The target was a DUF4440 domain-containing protein from Verrucomicrobiota, possibly a single domain of it: MKLSLLTSLMIAGLATLAFGGTAETDLKAMTQQWLDAYVKGDAAALKTIEADDWSFIDSDGTVVNKAKDVKELEDKTFVCKSASASDVKVTALGDNNAFVTATIKMSGTYKGEAFTGEFRGVDVYAKKDGKWQAIYSQITKVGKEKE

The starting design was a 79-residue minibinder: DSDPALDMREAISYLARLLEKVADGEADLAEALRELEAFIRKYSDKYNKASDSESRRRYLRVLELYKSAYEYVKERAEQ

Predicted starting complex, target first:
């Protein structure tokens, strides 16, 4: 799959850069803000970033919702020691929807068990009333085809 | 169980393949528009028939993604 769809898009809107950022700029920043929130243990930031109906398919097929994501960060079920994104690509679908794909490297503990992992991920964002929020996420482990 | 994460996963899988074909110049854009219209009709029907606000919101998410993809492909077909 080509994850460089943004480079294939005709960026007709560059000449119309109006007041406010582009989806690419805003969502690359939001992706970084999301990773920073995990590393800082900042559950309040998650509540702002994730839409109330956000859902996430984890690498093992488990479905996670916003309440669980927030709770596990708050109660340290999940502790994120480090997180970084690379190869971050934004595909805008009109003004109000976008895909963000990235490679995420992360380390920490989950239920007290240490992990270090590399994942390919997609986040789907929707914009409402000028504000982007994540509505769906999915990750797959890099370097393993099956668990 | 039937939840919106699974509907969204299916939509993303389809759209990733479609957008790749569009970028490679291999997509039949008219066929793609017909397929997207079918998905839009399907999720419009699900949205209209859902009785609770959570299900309606979830179907709306998927519906709006397909609508946005429709406009993306339509722009390519016109240019």

The site lay mostly on the target's β-strands, where hydrophobic residues such as I57, L93, F99, V124 and Y136 were accompanied by polar ones, including N97, Q138 and, in a loop, the acidic D53. The binder met this surface with helix 1, through A5, M8, R9, I12 and L19, and with helix 3, through R57, R61, L65 and S68. Every structure and binding effect described here was computed, not measured.

## Round 1: A23→D

Binder A23, in helix 1, had no lasting contact with the target before it was replaced by aspartate. Computed binding stayed about level, and the starting design remained the baseline. The new side chain only grazed target K89, probably too loosely for the opposite charges to count for much.

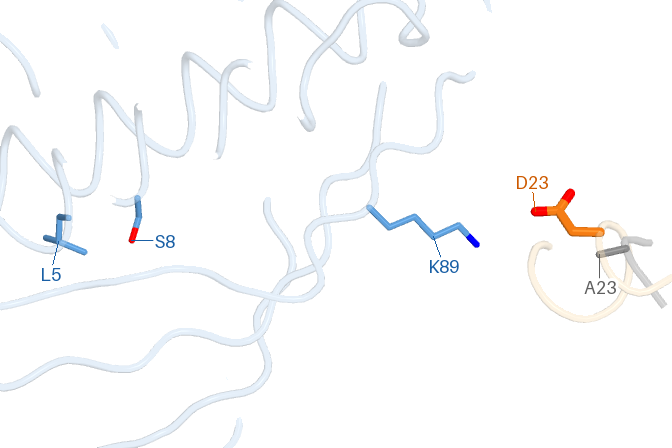
A23→D, with the old side chain in gray, the new one in orange, and target L5, S8 and K89 in blue. Only one of the repeated predictions is pictured each time, with dashes for its possible hydrogen bonds; the description keeps to bonds found in a majority of the models.

## Round 2: L6→F/R61→A

Binder L6, in helix 1, brushed target I57, while R61, in helix 3, formed a salt bridge with target D53 and lay against I135. Changing them to phenylalanine and alanine was predicted to impair binding severely, and the pair was dropped. The variant could not be placed reliably on the target. Either the added ring or the lost arginine could have been responsible.

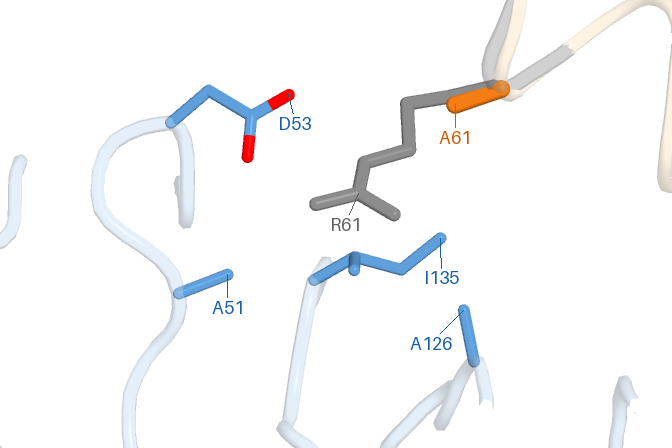
R61→A with target A51, D53, A126 and I135, the variant overlaid on the earlier design's pose.

## Round 3: R61→A

Made alone, this substitution removed the binder side chain that reached target D53 and I135. Predicted affinity again decreased sharply, and the baseline stood. No dependable binding arrangement emerged, so R61→A was enough to cause such a loss without L6→F. The starting interface apparently needed more than a methyl group here, although alanine removed charge and bulk together and could not show which mattered.

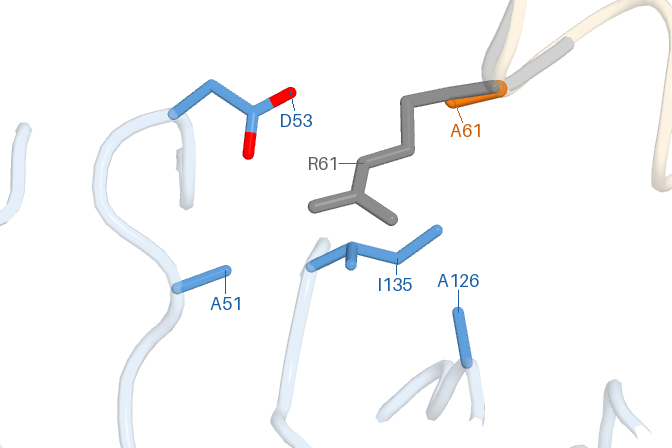
R61→A superimposed on the earlier design's pose, beside target A51, D53, A126 and I135.

## Round 4: L15→R

Arginine replaced binder L15, a helix 1 residue with no consistent target contact. The modelled interaction got much weaker, and leucine was retained. With the variant's position on the target uncertain, contacts offered no explanation. A long, charged side chain may have disturbed the packing of the binder's own helices, or been poorly tolerated near the target's hydrophobic L93 and F99.

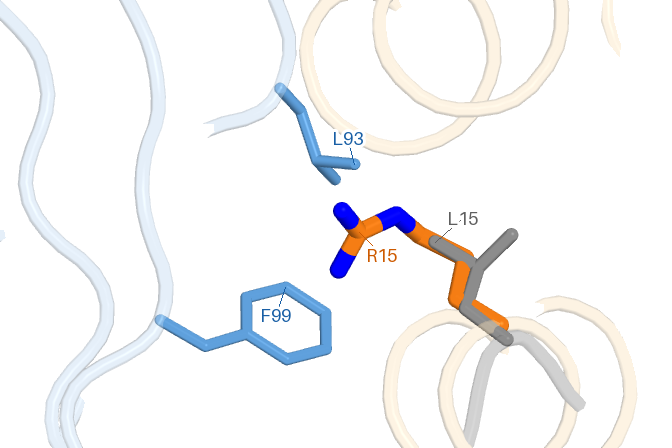
L15→R with target L93 and F99, the variant set onto the earlier design's pose.

## Round 5: I12→K/R61→M

Binder I12, in helix 1, rested on target V124 and Y136, and binder R61 engaged target D53 and I135. With lysine and methionine in their places, computed binding went down steeply, and neither was kept. The complex had no trustworthy structure. Lysine would plausibly have buried a charge against a nonpolar surface, and methionine could not form a salt bridge, but their effects were not separated.

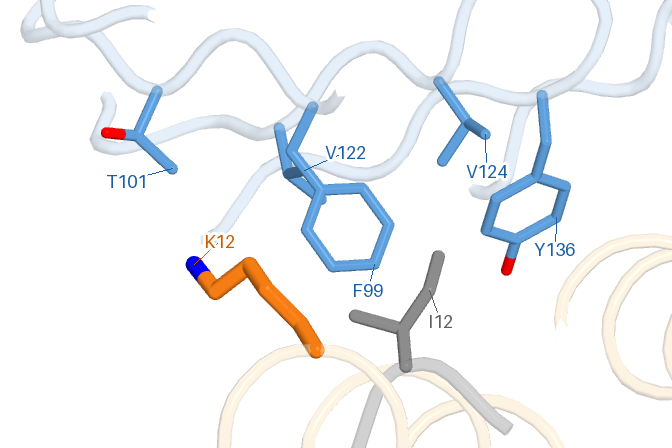
I12→K among target F99, T101, V122, V124 and Y136.

## Round 6: A5→Y

Near the beginning of helix 1, binder A5 set its methyl group against target I57. Tyrosine here was predicted to improve binding, and the variant became the baseline. Y5 lay against target S55 and V63, and in helix 3, binder Y72 gained a contact with target T91. The large ring probably covered strand surface that alanine could not reach, and the distant new contact suggested a small shift in how the binder sat.

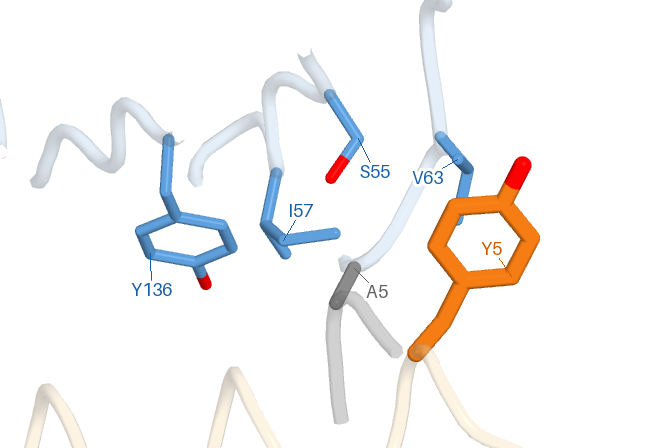
A5→Y alongside target S55, I57, V63 and Y136.

## Round 7: D24→K

This substitution reversed the charge of binder D24, a helix 1 residue without a regular partner on the target. Predicted affinity was essentially unchanged, so aspartate stayed. Lysine found no partner either, consistent with a position outside the interface. Binder Y72 lost its contacts with target T91 and L93, at no evident cost.

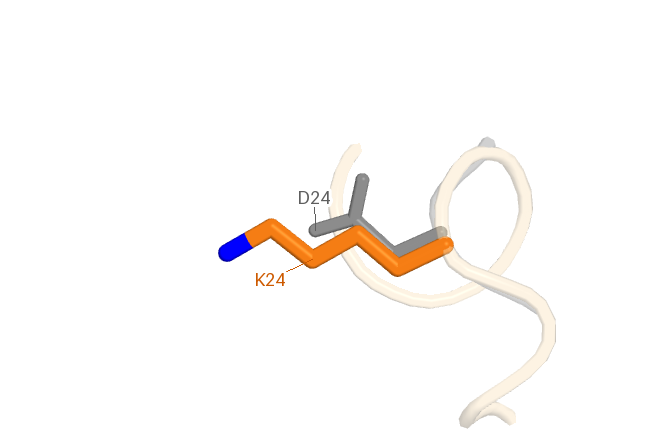
D24→K, with the old binder overlaid on the new pose and no target residue near enough to draw.

## Round 8: R9→T

In the baseline, binder R9 in helix 1 made only glancing contact with target I57, Y136 and Q138. Exchanging it for threonine was predicted to weaken binding, and the change was discarded. T9 did form a hydrogen bond to target Y136 and settle against Q138, so the contacts did not explain the decline. Threonine branches close to the backbone and suits helices less well than arginine, which may have outweighed those gains.

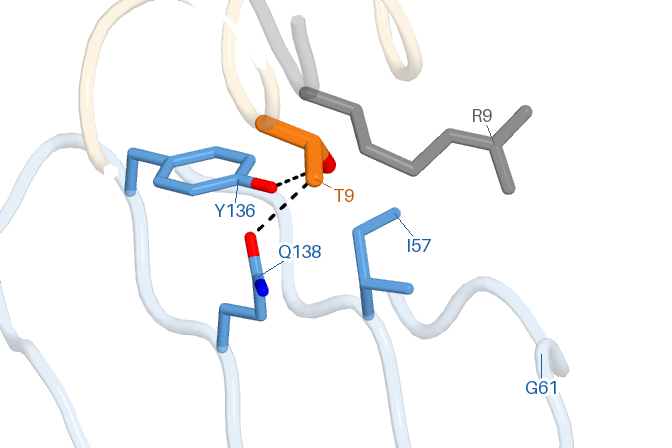
R9→T with target I57, G61, Y136 and Q138.

## Round 9: Y72→N

Binder Y72, in helix 3, leaned on target T91 and L93. When it became asparagine, the modelled interaction got far weaker, and tyrosine was kept. N72 merely skimmed target A92, and a new contact between binder A16 and target F99 did not compensate. A small polar group was probably a poor replacement for a ring on this surface. Since round 7 had lost the same contacts harmlessly, the ring may also have supported the binder's own fold.

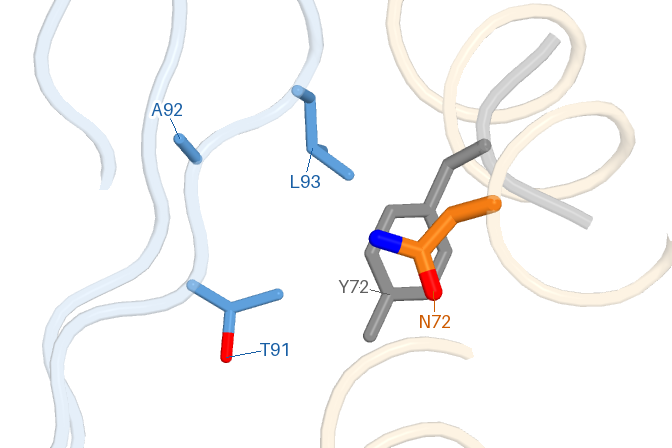
Y72→N next to target T91, A92 and L93.

## Round 10: A23→V/D52→E

Binder A23 by now lightly touched target K89, while D52, in a binder loop, had no stable target contact. With valine and glutamate at these positions, predicted affinity increased, and both joined Y5 in the baseline.

V23 only brushed target T91, and E52 remained unengaged. The clearer changes lay elsewhere on helix 1: binder I12 met target Q138, binder A16 met target F99, and binder E20 formed a salt bridge with target K89. The helix may have seated more closely, but neither substitution could be credited individually.

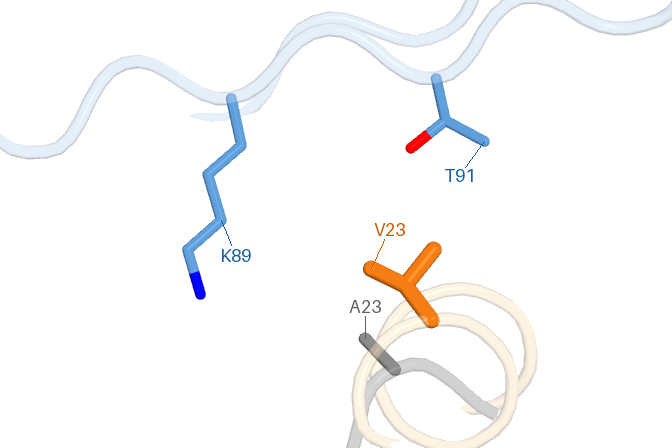
A23→V near target K89 and T91.

## Round 11: R61→I

Binder R61 still paired with target D53 and lay against I135 when isoleucine was tried in its place. Computed binding hardly moved, and the baseline kept arginine. I61 made only faint contact with target I135. Binder I12 lost its contact with target V124, and binder E20 its salt bridge with target K89.

The salt bridge at position 61 was therefore dispensable in this design. Isoleucine may have supplied bulk that alanine lacked, or the substitutions adopted since the alanine and methionine variants may have made the interface more tolerant.

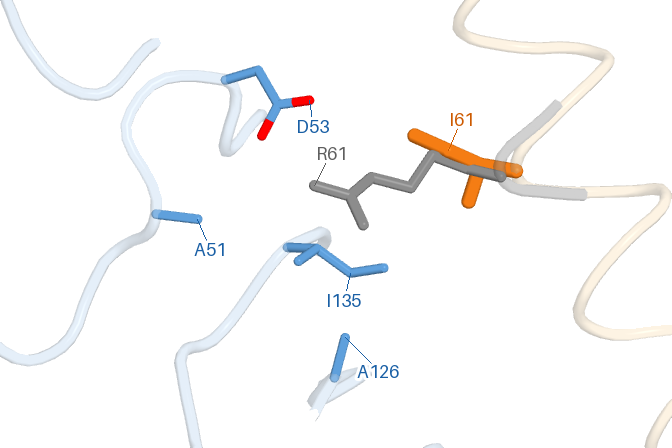
R61→I with target A51, D53, A126 and I135.

## Round 12: A16→L

Midway along helix 1, binder A16 sat against target F99 and V122. Leucine was predicted to strengthen binding and was carried into the baseline. L16 met the same residues, and its larger hydrophobic side chain probably filled the space over them more completely.

Other adjustments may have contributed. Binder R58 gained a salt bridge with target D53, and binder Y5 renewed its contact with target S55. Meanwhile, binder I12 lost contact with target V122 and Q138, as did binder L19 with target T91.

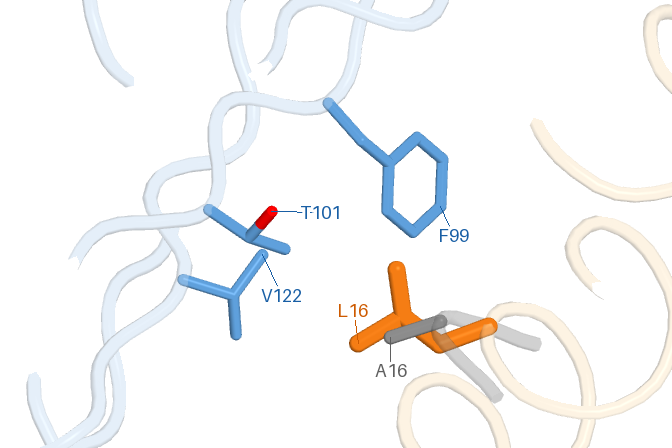
A16→L beside target F99, T101 and V122.

## Round 13: R9→T/L16→V

Binder R9 now rested on target I57, and binder L16 on target F99 and V122. Shortening them to threonine and valine made the modelled interaction weaker, so the baseline was left alone. T9 hydrogen-bonded to target Y136, while V16 held F99 but no longer reached V122. Target F99 gained binder L19 as a partner but lost binder I12 and L15, and binder R58 lost its salt bridge to target D53. Valine may have underfilled the patch, but threonine had already been unfavorable alone.

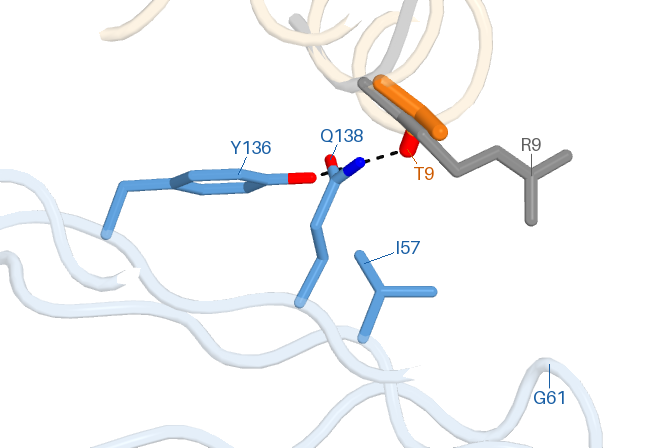
R9→T from the paired substitution, with target I57, G61, Y136 and Q138.

## Round 14: R9→T

Threonine again replaced binder R9, which lay against target I57, this time with L16 intact. Computed binding went down, and arginine stayed. T9 only grazed target I57 and Y136, while binder S68 gained a contact with target L93. Shorter reach or poorer helix formation would fit all the threonine variants. Because R9→T was harmful by itself, the effect of L16→V remained unresolved.

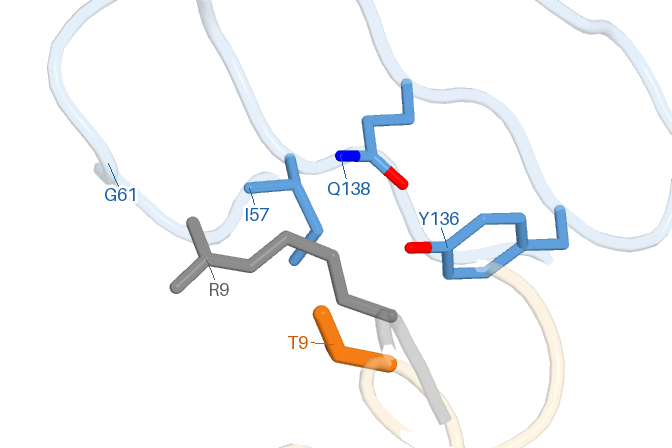
R9→T as a single substitution, with target I57, G61, Y136 and Q138.

## Round 15: E20→I

Binder E20, in helix 1, had earlier paired with target K89 but had no persistent target contact in this baseline. Predicted affinity decreased greatly with isoleucine, which was not adopted. I20 did not engage the target either, and the salt bridge from binder R58 to target D53 disappeared. Local contacts did not account for so large a loss. Glutamate may have helped through helix stability or longer-range electrostatic attraction.

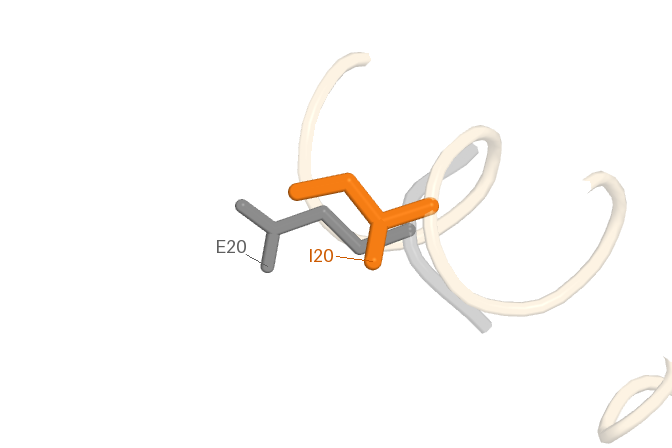
E20→I, with no target residue close enough to be shown.

## Round 16: R57→K

Binder R57, in helix 3, was in marginal contact with target D53. Lysine left the modelled interaction about as strong as before and was not carried forward. K57 touched the same aspartate just as lightly, suggesting that either positive side chain served at this peripheral position.

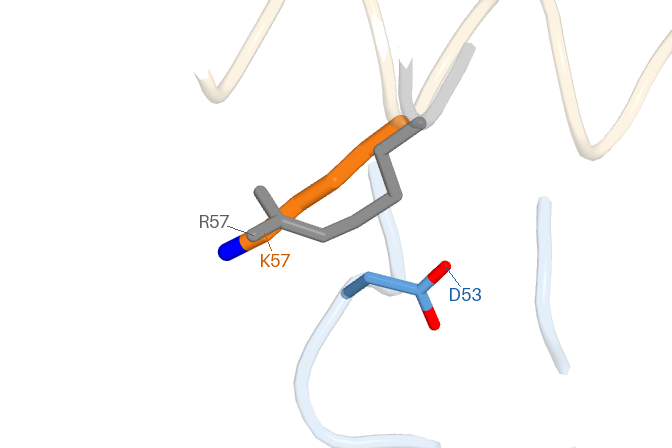
R57→K near target D53.

## Round 17: M8→F

Binder M8, in helix 1, nestled against target Y136. Phenylalanine was predicted to impair binding markedly, and methionine was retained. F8 still met target Y136, and binder S68 picked up target L93, but binder R58 lost both its salt bridge to target D53 and its hydrogen bond to that residue's backbone. The rigid ring may have fitted less well than flexible methionine, nudging helix 3 away from the target's loop.

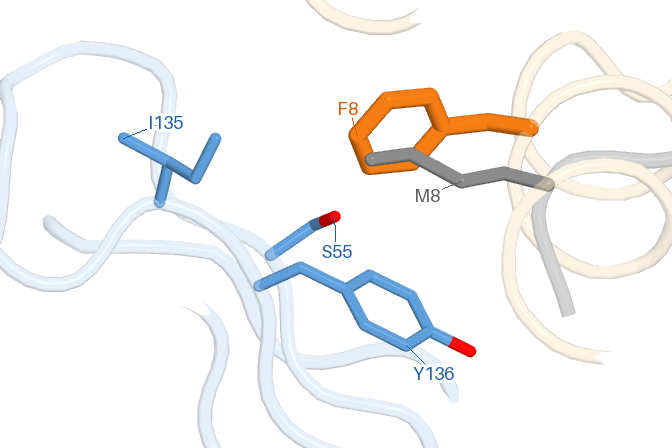
M8→F with target S55, I135 and Y136.

## The resulting design

The best design came from round 12 and carried A5→Y/A16→L/A23→V/D52→E: DSDPYLDMREAISYLLRLLEKVVDGEADLAEALRELEAFIRKYSDKYNKASESESRRRYLRVLELYKSAYEYVKERAEQ

Its predicted binding was far stronger than that of the starting design, and its interface was modelled with confidence.

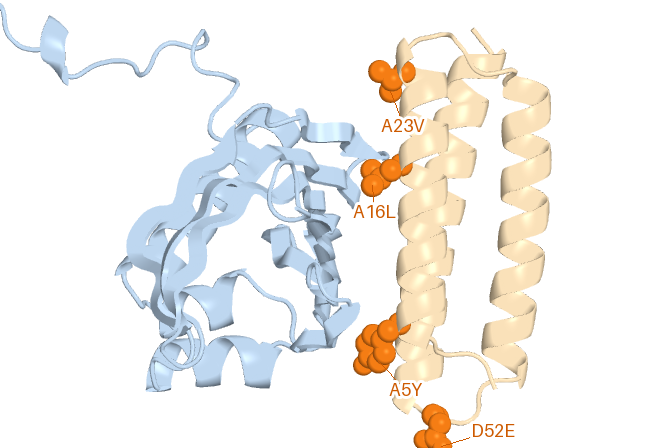
The whole final complex, with the target in pale blue, the binder in pale orange, and side chains that differ from the start as orange spheres.

## What the predictions favored

The predictions favored a hydrophobic face of helix 1 laid across the target's strands. Binder I12, L15, L16 and L19 together covered target L93, F99, V122, V124 and Y136. Larger side chains did better than alanine at binder position 5, where tyrosine reached target S55 and V63, and at position 16, where leucine covered target F99 and V122. Methionine was preferred to phenylalanine at position 8, and arginine to threonine at position 9. On helix 3, binder L65 lay against target N97 and V124, and the ring of binder Y72 against target L93.

Polar contacts complemented this packing. Binder R58 and R61 formed salt bridges with target D53, while binder S13 and S68 hydrogen-bonded to target Q138 and N97, respectively. Position 61 tolerated isoleucine in an improved design, but not alanine in the starting one. Binder V23 and E52 were supported only as a pair.

The predictions argued against a charge in the binder's hydrophobic face, directly for L15→R and less certainly for I12→K. They also disfavored shrinking binder Y72 to asparagine and turning E20 into isoleucine, the latter a reminder that a residue without a target contact was not necessarily free to change.